Scientist: The surface this nanobody covers on RlpA, a probable endolytic peptidoglycan transglycosylase, combines loops with short stretches of helix and strand, and is rich in aromatic and basic side chains.

The target sequence is: MKYLLLLSFCFLFLQGKAQKSDPSNEPDSIKKTVLATYYHRKFEGRRTTSGAKYRAKKFTAAHRTLPMGTLVTVTNPDNGKSVIVKVNDRGPYSKKLAIDLSESAAKEIGIYHKGIAKVSLAYTVE

The starting nanobody is: EVQLVESGGGVVQPGGSLRLSCAASGFTLSDYNMYWYRQAAGIERELIATITINGWTWYVDSVKGRFTISRDNSENTMYLQMNSLRAEDTGLYYCARAAPPGSTDSYWGQGTLVTVSS

A model of the two together, with the target as the first chain:
């Protein structure tokens, strides 16, 4: 499964040292290629793990381990579109699916019609 | 109670076909994104196919063109048609339901074994 392999590969790339060989790149961020899905609007109003209600029109995400409130830039590599989502829920609890986006976030980056897609995640761990 | 029961696994020769079934109870299958996973010995589970609420399908590259996910809403059952089977397709096959917001539960079946050998 690409998520599990990508997580393992990303861990290997983070060999406990900062990326210092690229002078123009932003330091200290984590970037991963993963599989993403999204929550359908039928779940509008359902309470997330953070206690906030799911709102299909807000840019939010479920992630298994990132702290609640973490901002994640999600990029569709096929079209280059990005959206920033706020983590407010746990899951998905499949190792191969790294993130569930809100419906509006999936539409924003053009993956709504696919249902599941490879995306790039970028975030900072504090 | 949410249950997923896989069936249809067995032993098949390379190039053969199998049709797996995933019978769902305790929920309406068409209300959720549904998944097929497989697990070869010593390897973590791999997502291989998805059918969404809207009927869109996705396949991992290794099975695209050979496997077809479908569902029959009247029987509350999802299927995986597997054609042109190869030795590397050997493993346990699991169906799964997407968790809704706020849920921490994984919903998986017990798996059905597919063995591709001559």
């Amino acid at each position: 499964m690409k998520y599990l392999l990508l997580l393992s590969f990303c861990f290997l790339f983070l060999q406990g040292k900062a990326q210092k060989s690229d002078p123009s790149n932003e330091p200290d961020s984590i970037k991963k290629t993963v599989l993403a899905t999204y929550y359908h609007r039928k779940f509008e109003g359902r309470r997330t793990t953070s206690g906030a209600k799911y709102r299909a029109k807000k840019f939010t995400a479920a992630h298994r381990t990132l702290p609640m409130g973490t901002l994640v830039t999600v990029t569709n590599p096929d079209n280059g579109k990005s959206v920033i989502v706020k983590v407010n829920d746990r899951g998905p609890y499949s190792k191969k699916l790294a993130i569930d986006l809100s419906e509006s976030a999936a539409k924003e980056i053009g993956i709504y019609h696919k249902g599941i897609a490879k995306v790039s995640l970028a975030y900072t761990v504090e | 109670e949410v249950q997923l029961v896989e069936s249809g696994g067995g032993v098949v020769q390379p190039g053969g076909s199998l049709r797996l079934s995933c019978a769902a109870s305790g929920f309406t299958l068409s209300d959720y994104n549904m998944y097929w996973y497989r697990q070869a010995a010593g390897i973590e589970r791999e997502l291989i196919a998805t059918i969404t609420i809207n009927g869109w399908t996705w396949y991992v590259d290794s099975v695209k063109g050979r496997f077809t996910i479908s569902r029959d809403n009247s029987e509350n059952t999802m299927y995986l048609q597997m054609n042109s089977l190869r030795a590397e397709d050997t493993g346990l096959y699991y169906c799964a339901r997407a968790a809704p917001p706020g849920s921490t539960d994984s919903y998986w079946g017990q798996g059905t074994l597919v063995t591709v050998s001559s």

Colleague: Both the structures and the binding outcomes here are computed from models of the complex, with nothing measured. Numbering runs sequentially along each chain, without an antibody scheme. Each trial makes substitutions in the binder and is compared with the current lead.

Scientist: Binder T52 in CDR2 rests against target G115. I'm thinking about T52L. Is it worth it?

Colleague: Probably not; binding is predicted to fall sharply. The variant has no reliable placement on the target. Leucine may be hard to accommodate in CDR2 as it stands, though the contacts don't show why.

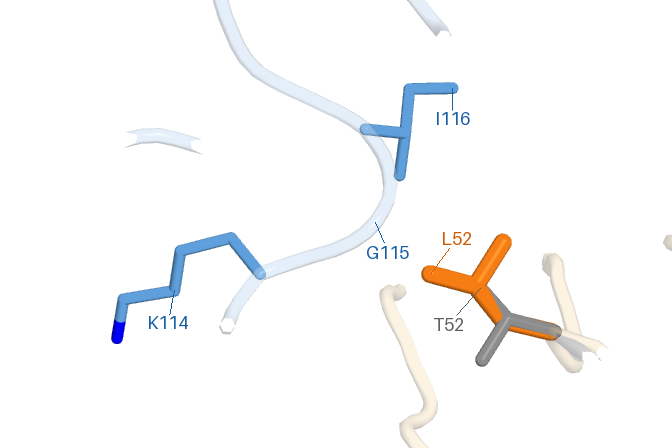
T52L overlaid on the earlier pose, with the old side chain gray, the new one orange, and target K114, G115 and I116 blue. Only one of the repeated predictions is pictured each time, with dashes for its possible hydrogen bonds; the text goes by what most predictions agree on, which may be fewer bonds.

Scientist: Binder W56, also in CDR2, lies against target H113. Should I expect W56A to boost binding?

Colleague: Yes, a boost is predicted, and this becomes the current lead. Alanine only grazes target H113 and K114, so new contacts hardly explain the gain. Perhaps the bulky indole keeps the loop from settling against that helix.

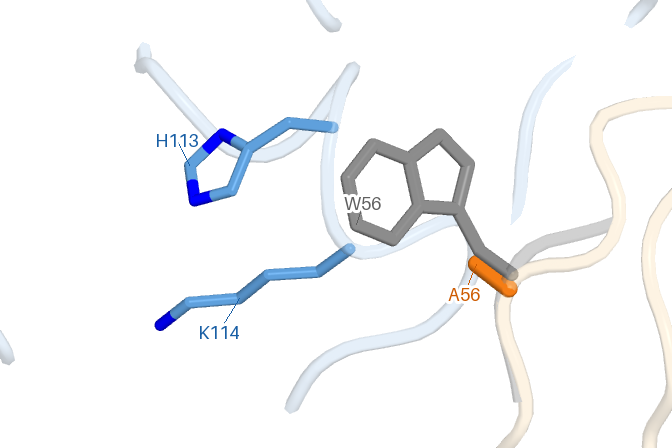
W56A beside target H113 and K114.

Scientist: Binder S103 in CDR3 just brushes target R90 and Y93. Would you call S103F a stronger or weaker binder?

Colleague: Much weaker, by prediction, with no convincing bound arrangement. A residue with little contact need not have room to grow, and a phenyl ring may crowd this spot.

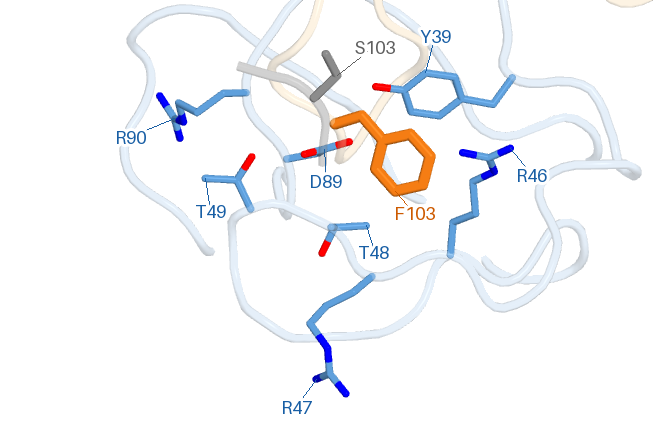
S103F overlaid on the earlier pose, near target Y39, R46, D89 and R90.

Scientist: Binder P101 in CDR3 nestles among target Y39, F43, R46 and Y54. Is binding lost with P101M?

Colleague: Yes, predicted binding declines steeply, and the model cannot place the binder with confidence. Proline probably supplies both a compact shape for this aromatic pocket and a restrained backbone. Flexible methionine offers neither.

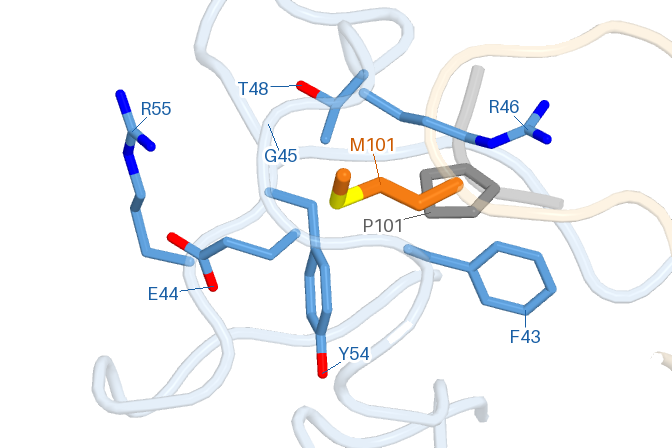
P101M overlaid on the earlier pose, near target F43, R46 and Y54.

Scientist: Binder N33 in CDR1 lightly touches target Y38, while G102 in CDR3 makes a backbone hydrogen bond to target D89. Estimate whether N33F with G102Y improves, impairs or maintains binding.

Colleague: It is expected to impair binding badly, and no dependable complex emerges. Either new ring could crowd the interface, and losing glycine could strain the loop. This trial cannot separate the two substitutions.

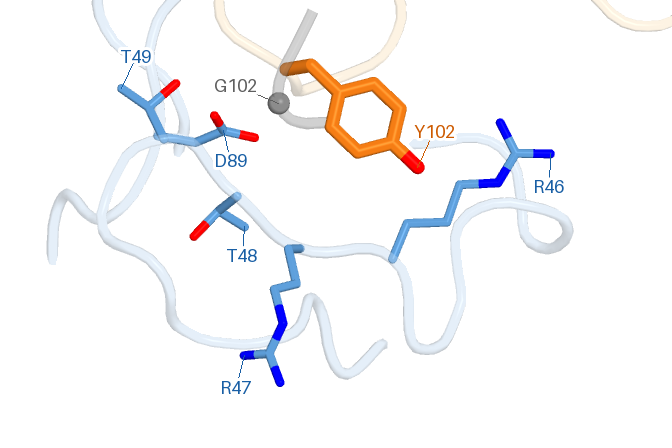
G102Y with target R46, R47, T48, T49 and D89.

Scientist: Binder P100 in CDR3 sits against target F43 and R46. Would you expect P100W to help the binder engage?

Colleague: No, it is predicted to hinder engagement severely, leaving the binding mode unresolved. Tryptophan can stack with phenylalanine or arginine in principle, but here proline's small size and rigidity probably matter more.

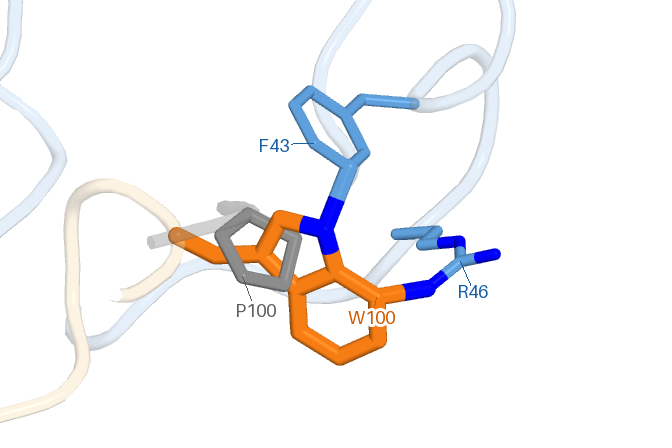
P100W with target F43 and R46.

Scientist: Binder W58 in CDR2 covers target L35 and I116, and S106 in CDR3 skims target Y93. Is W58Y with S106W worth it?

Colleague: Probably not; binding is predicted to fall. The tyrosine still meets target L35 and I116, while the new tryptophan only skirts target P92, Y93 and L97. In the framework, binder Y37 loses its packing against target S94, and binder L47 against target L97. That suggests a shift in how the binder sits, which either substitution could cause.

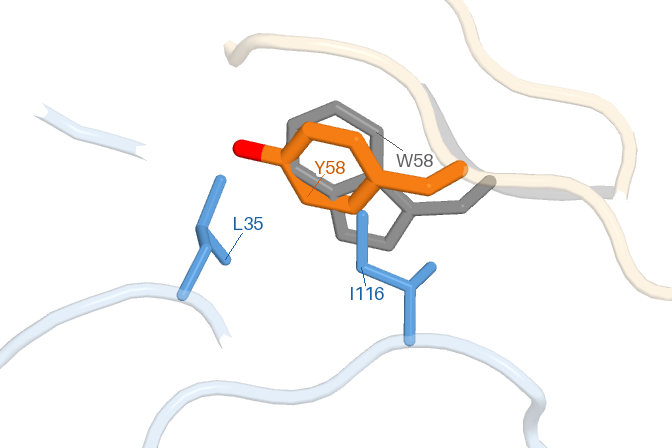
W58Y with target L35 and I116.

Scientist: Back to binder P101, among target Y39, F43, R46 and Y54. Should I expect P101Y to boost binding?

Colleague: No, expect a large decline, with no credible docked structure. An aromatic pocket does not necessarily welcome another aromatic ring. As with methionine, the likely problem is extra bulk or the loss of proline's backbone constraint.

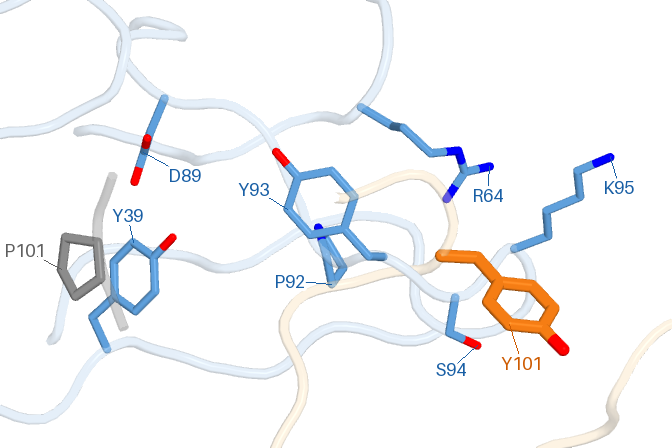
P101Y overlaid on the earlier pose, near target Y39, D89, P92 and Y93.

Scientist: Binder G102 has that backbone hydrogen bond to target D89. Would G102D alone give a stronger or weaker binder?

Colleague: Far weaker in the prediction, and its position on the target is uncertain. Aspartate could repel target D89. Since the tyrosine variant also fares badly, albeit with a second substitution, a broader inference is that this turn has no room for a side chain.

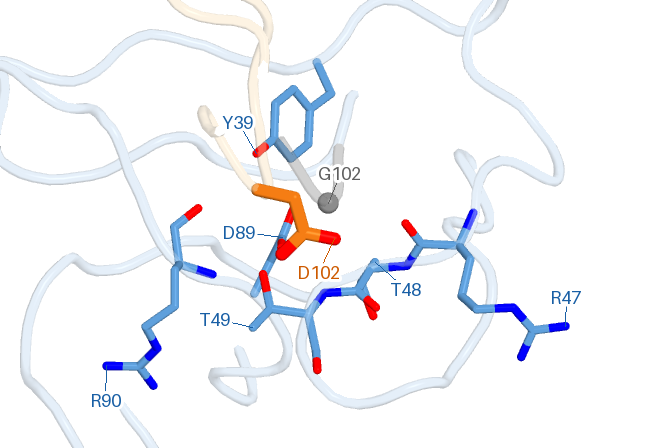
G102D overlaid on the earlier pose, near target R47, T49, D89 and R90.

Scientist: In the current lead, which carries W56A, binder T52 still rests on target G115. Is binding lost with T52L here?

Colleague: No, a gain is predicted, making this the current lead. Leucine keeps the contact with target G115 and reaches target Y38. Elsewhere, binder N33 gains a hydrogen bond to the backbone of target Y38, binder I53 meets target F43, and binder N54 meets target Y112. Only W56A distinguishes this from the first trial, so removing the indole plausibly lets CDR2 accommodate leucine and sit closer.

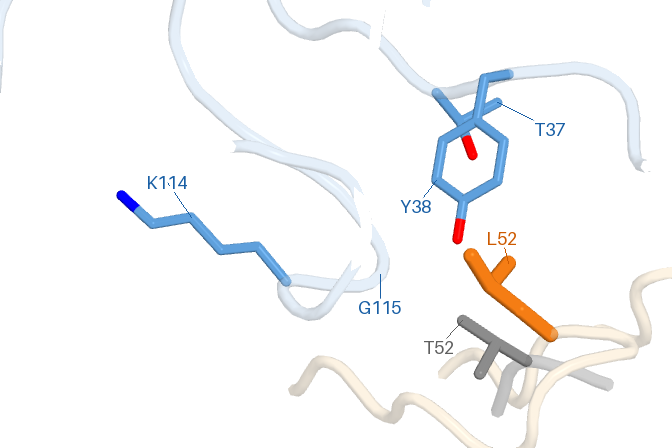
T52L with target T37, Y38, K114 and G115.

Scientist: Binder T104 in CDR3 leans on target Y93. Does T104V improve, impair or maintain binding?

Colleague: It is predicted to impair binding greatly, and no trustworthy complex results. Valine is about the same size but has a methyl in place of the hydroxyl. That hydroxyl may support the loop or favor contact with water, though the packing contact alone doesn't explain so large a drop.

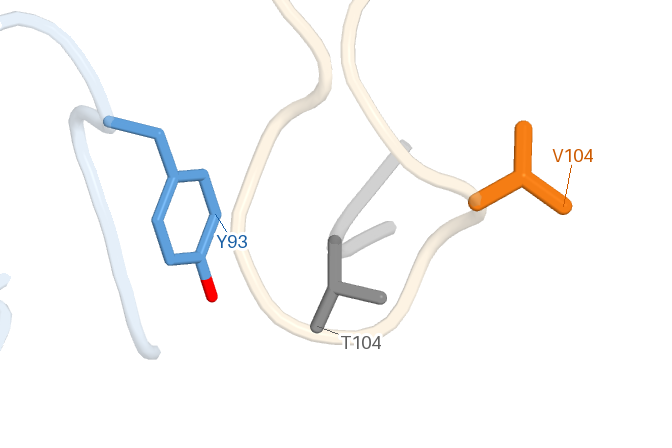
T104V overlaid on the earlier pose, beside target Y93.

Scientist: Binder N54 in CDR2 hydrogen bonds to target Y38 and the backbone of target Y112, and also lies against Y112. Binder T57 grazes target K114 and G115. Would you expect N54S with T57I to help engagement?

Colleague: Yes, the pair is predicted to help, and both carry into the current lead. Serine keeps the bond to target Y38 and the packing with Y112, but drops the backbone bond. Isoleucine only brushes target K114, and binder W58 loses a contact with target G115. These contacts don't explain the gain, and neither substitution can take the credit alone.

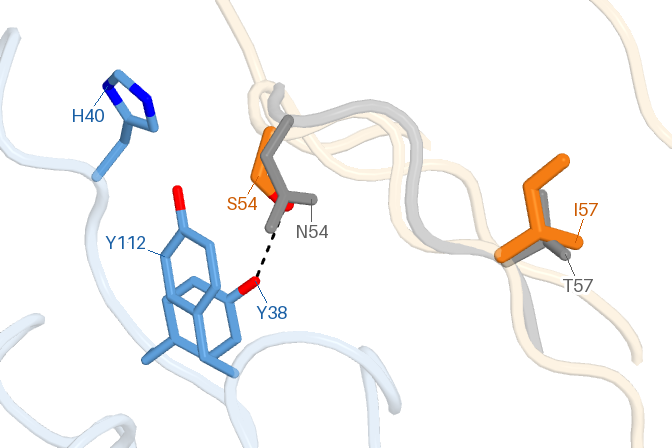
N54S and T57I, with target Y38, H40 and Y112.

Scientist: Binder S54 now bonds to target Y38 and touches Y112. Binder P101 fills its aromatic pocket and makes a backbone hydrogen bond to target R46. Is S54N with P101M worth it?

Colleague: Probably not; predicted binding falls steeply, without a well-defined complex. P101M is the likelier cause, because it fares badly alone, whereas earlier leads tolerate asparagine at binder position 54.

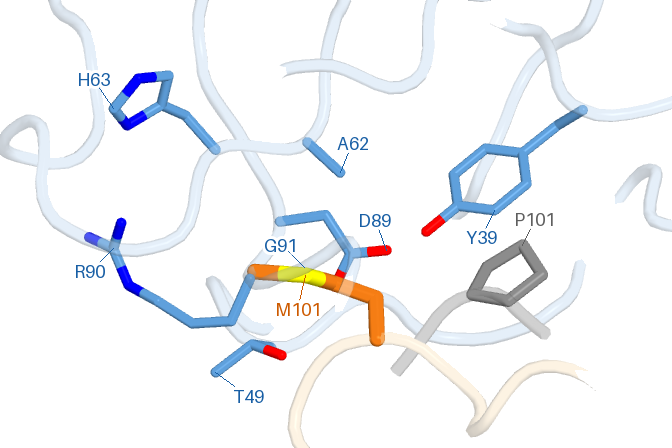
P101M overlaid on the earlier pose, near target Y39, T49, D89 and R90.

Scientist: In CDR3, binder A99 scarcely reaches target Y39 and Y93, and binder S106 skims that same Y93. Should I expect A99L with S106I to boost binding?

Colleague: No, expect a major decline. The model finds no secure fit. Larger hydrophobic side chains may disturb the shape of CDR3, but neither substitution is isolated here.

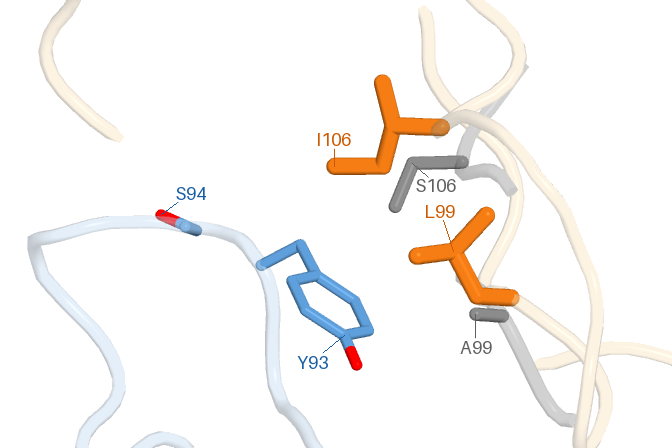
A99L and S106I overlaid on the earlier pose, near target Y93 and S94.

Scientist: Binder I53 in CDR2 fits against target H40, K42 and F43, while binder S103 makes slight contact with target Y93. Would I53F with S103M be stronger or weaker?

Colleague: Much weaker, as computed, with no reliable bound orientation. Together with S103F, this suggests that binder position 103 tolerates bulk poorly, although the ring at 53 could also be responsible.

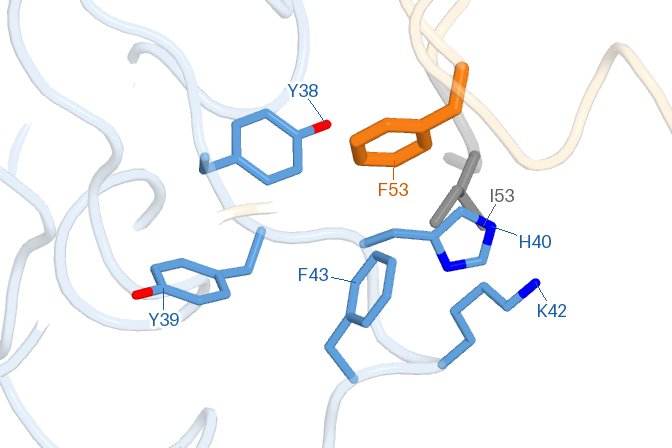
I53F with target Y38, Y39, H40, K42 and F43.

Scientist: Which design ranks best overall?

Colleague: The one carrying T52L, N54S, W56A and T57I. It is predicted to bind far better than the start, and its interface is modelled with confidence.

Its sequence is: EVQLVESGGGVVQPGGSLRLSCAASGFTLSDYNMYWYRQAAGIERELIATILISGAIWYVDSVKGRFTISRDNSENTMYLQMNSLRAEDTGLYYCARAAPPGSTDSYWGQGTLVTVSS

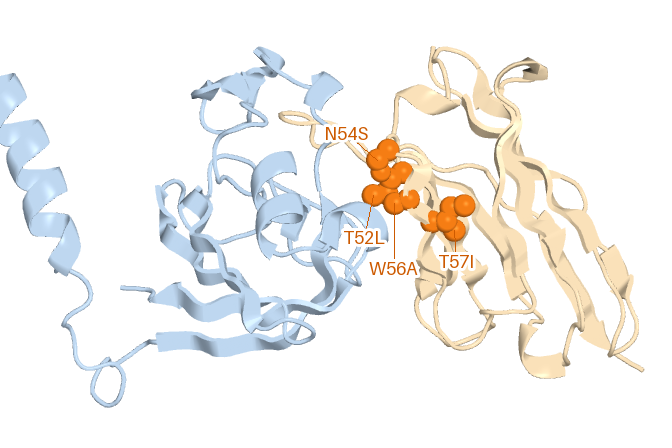
The final complex, with the target pale blue, the binder pale orange, and side chains that differ from the start as orange spheres.

Scientist: So what does this target want from a binder?

Colleague: The predictions favor a compact CDR3. Binder P100 and P101 fit against target F43 and R46, with P101 also reaching target Y39 and Y54. Glycine at binder 102 offers its backbone to target D89, and threonine at 104 meets target Y93.

In CDR2, they favor leucine at 52 against target Y38 and G115, provided it comes with the small alanine at 56, beside target H113. Binder I53 covers target H40, K42 and F43, while binder T50 and W58 both meet target I116. A small polar serine at binder 54 bonds to target Y38, though its benefit is seen only alongside binder I57.

Around these, binder D31 forms a salt bridge with target K42, Y32 meets target F43, and N33 bonds to the backbone of target Y38. Binder Y35, Y37 and L47 hold the target loop from S94 to L97.

The predictions argue against replacing either proline or the glycine, enlarging binder S103, or exchanging binder T104 for valine. Added bulk at binder 33, 53, 99 and 106 is suspect too, as is W58Y, though that evidence comes only from paired substitutions.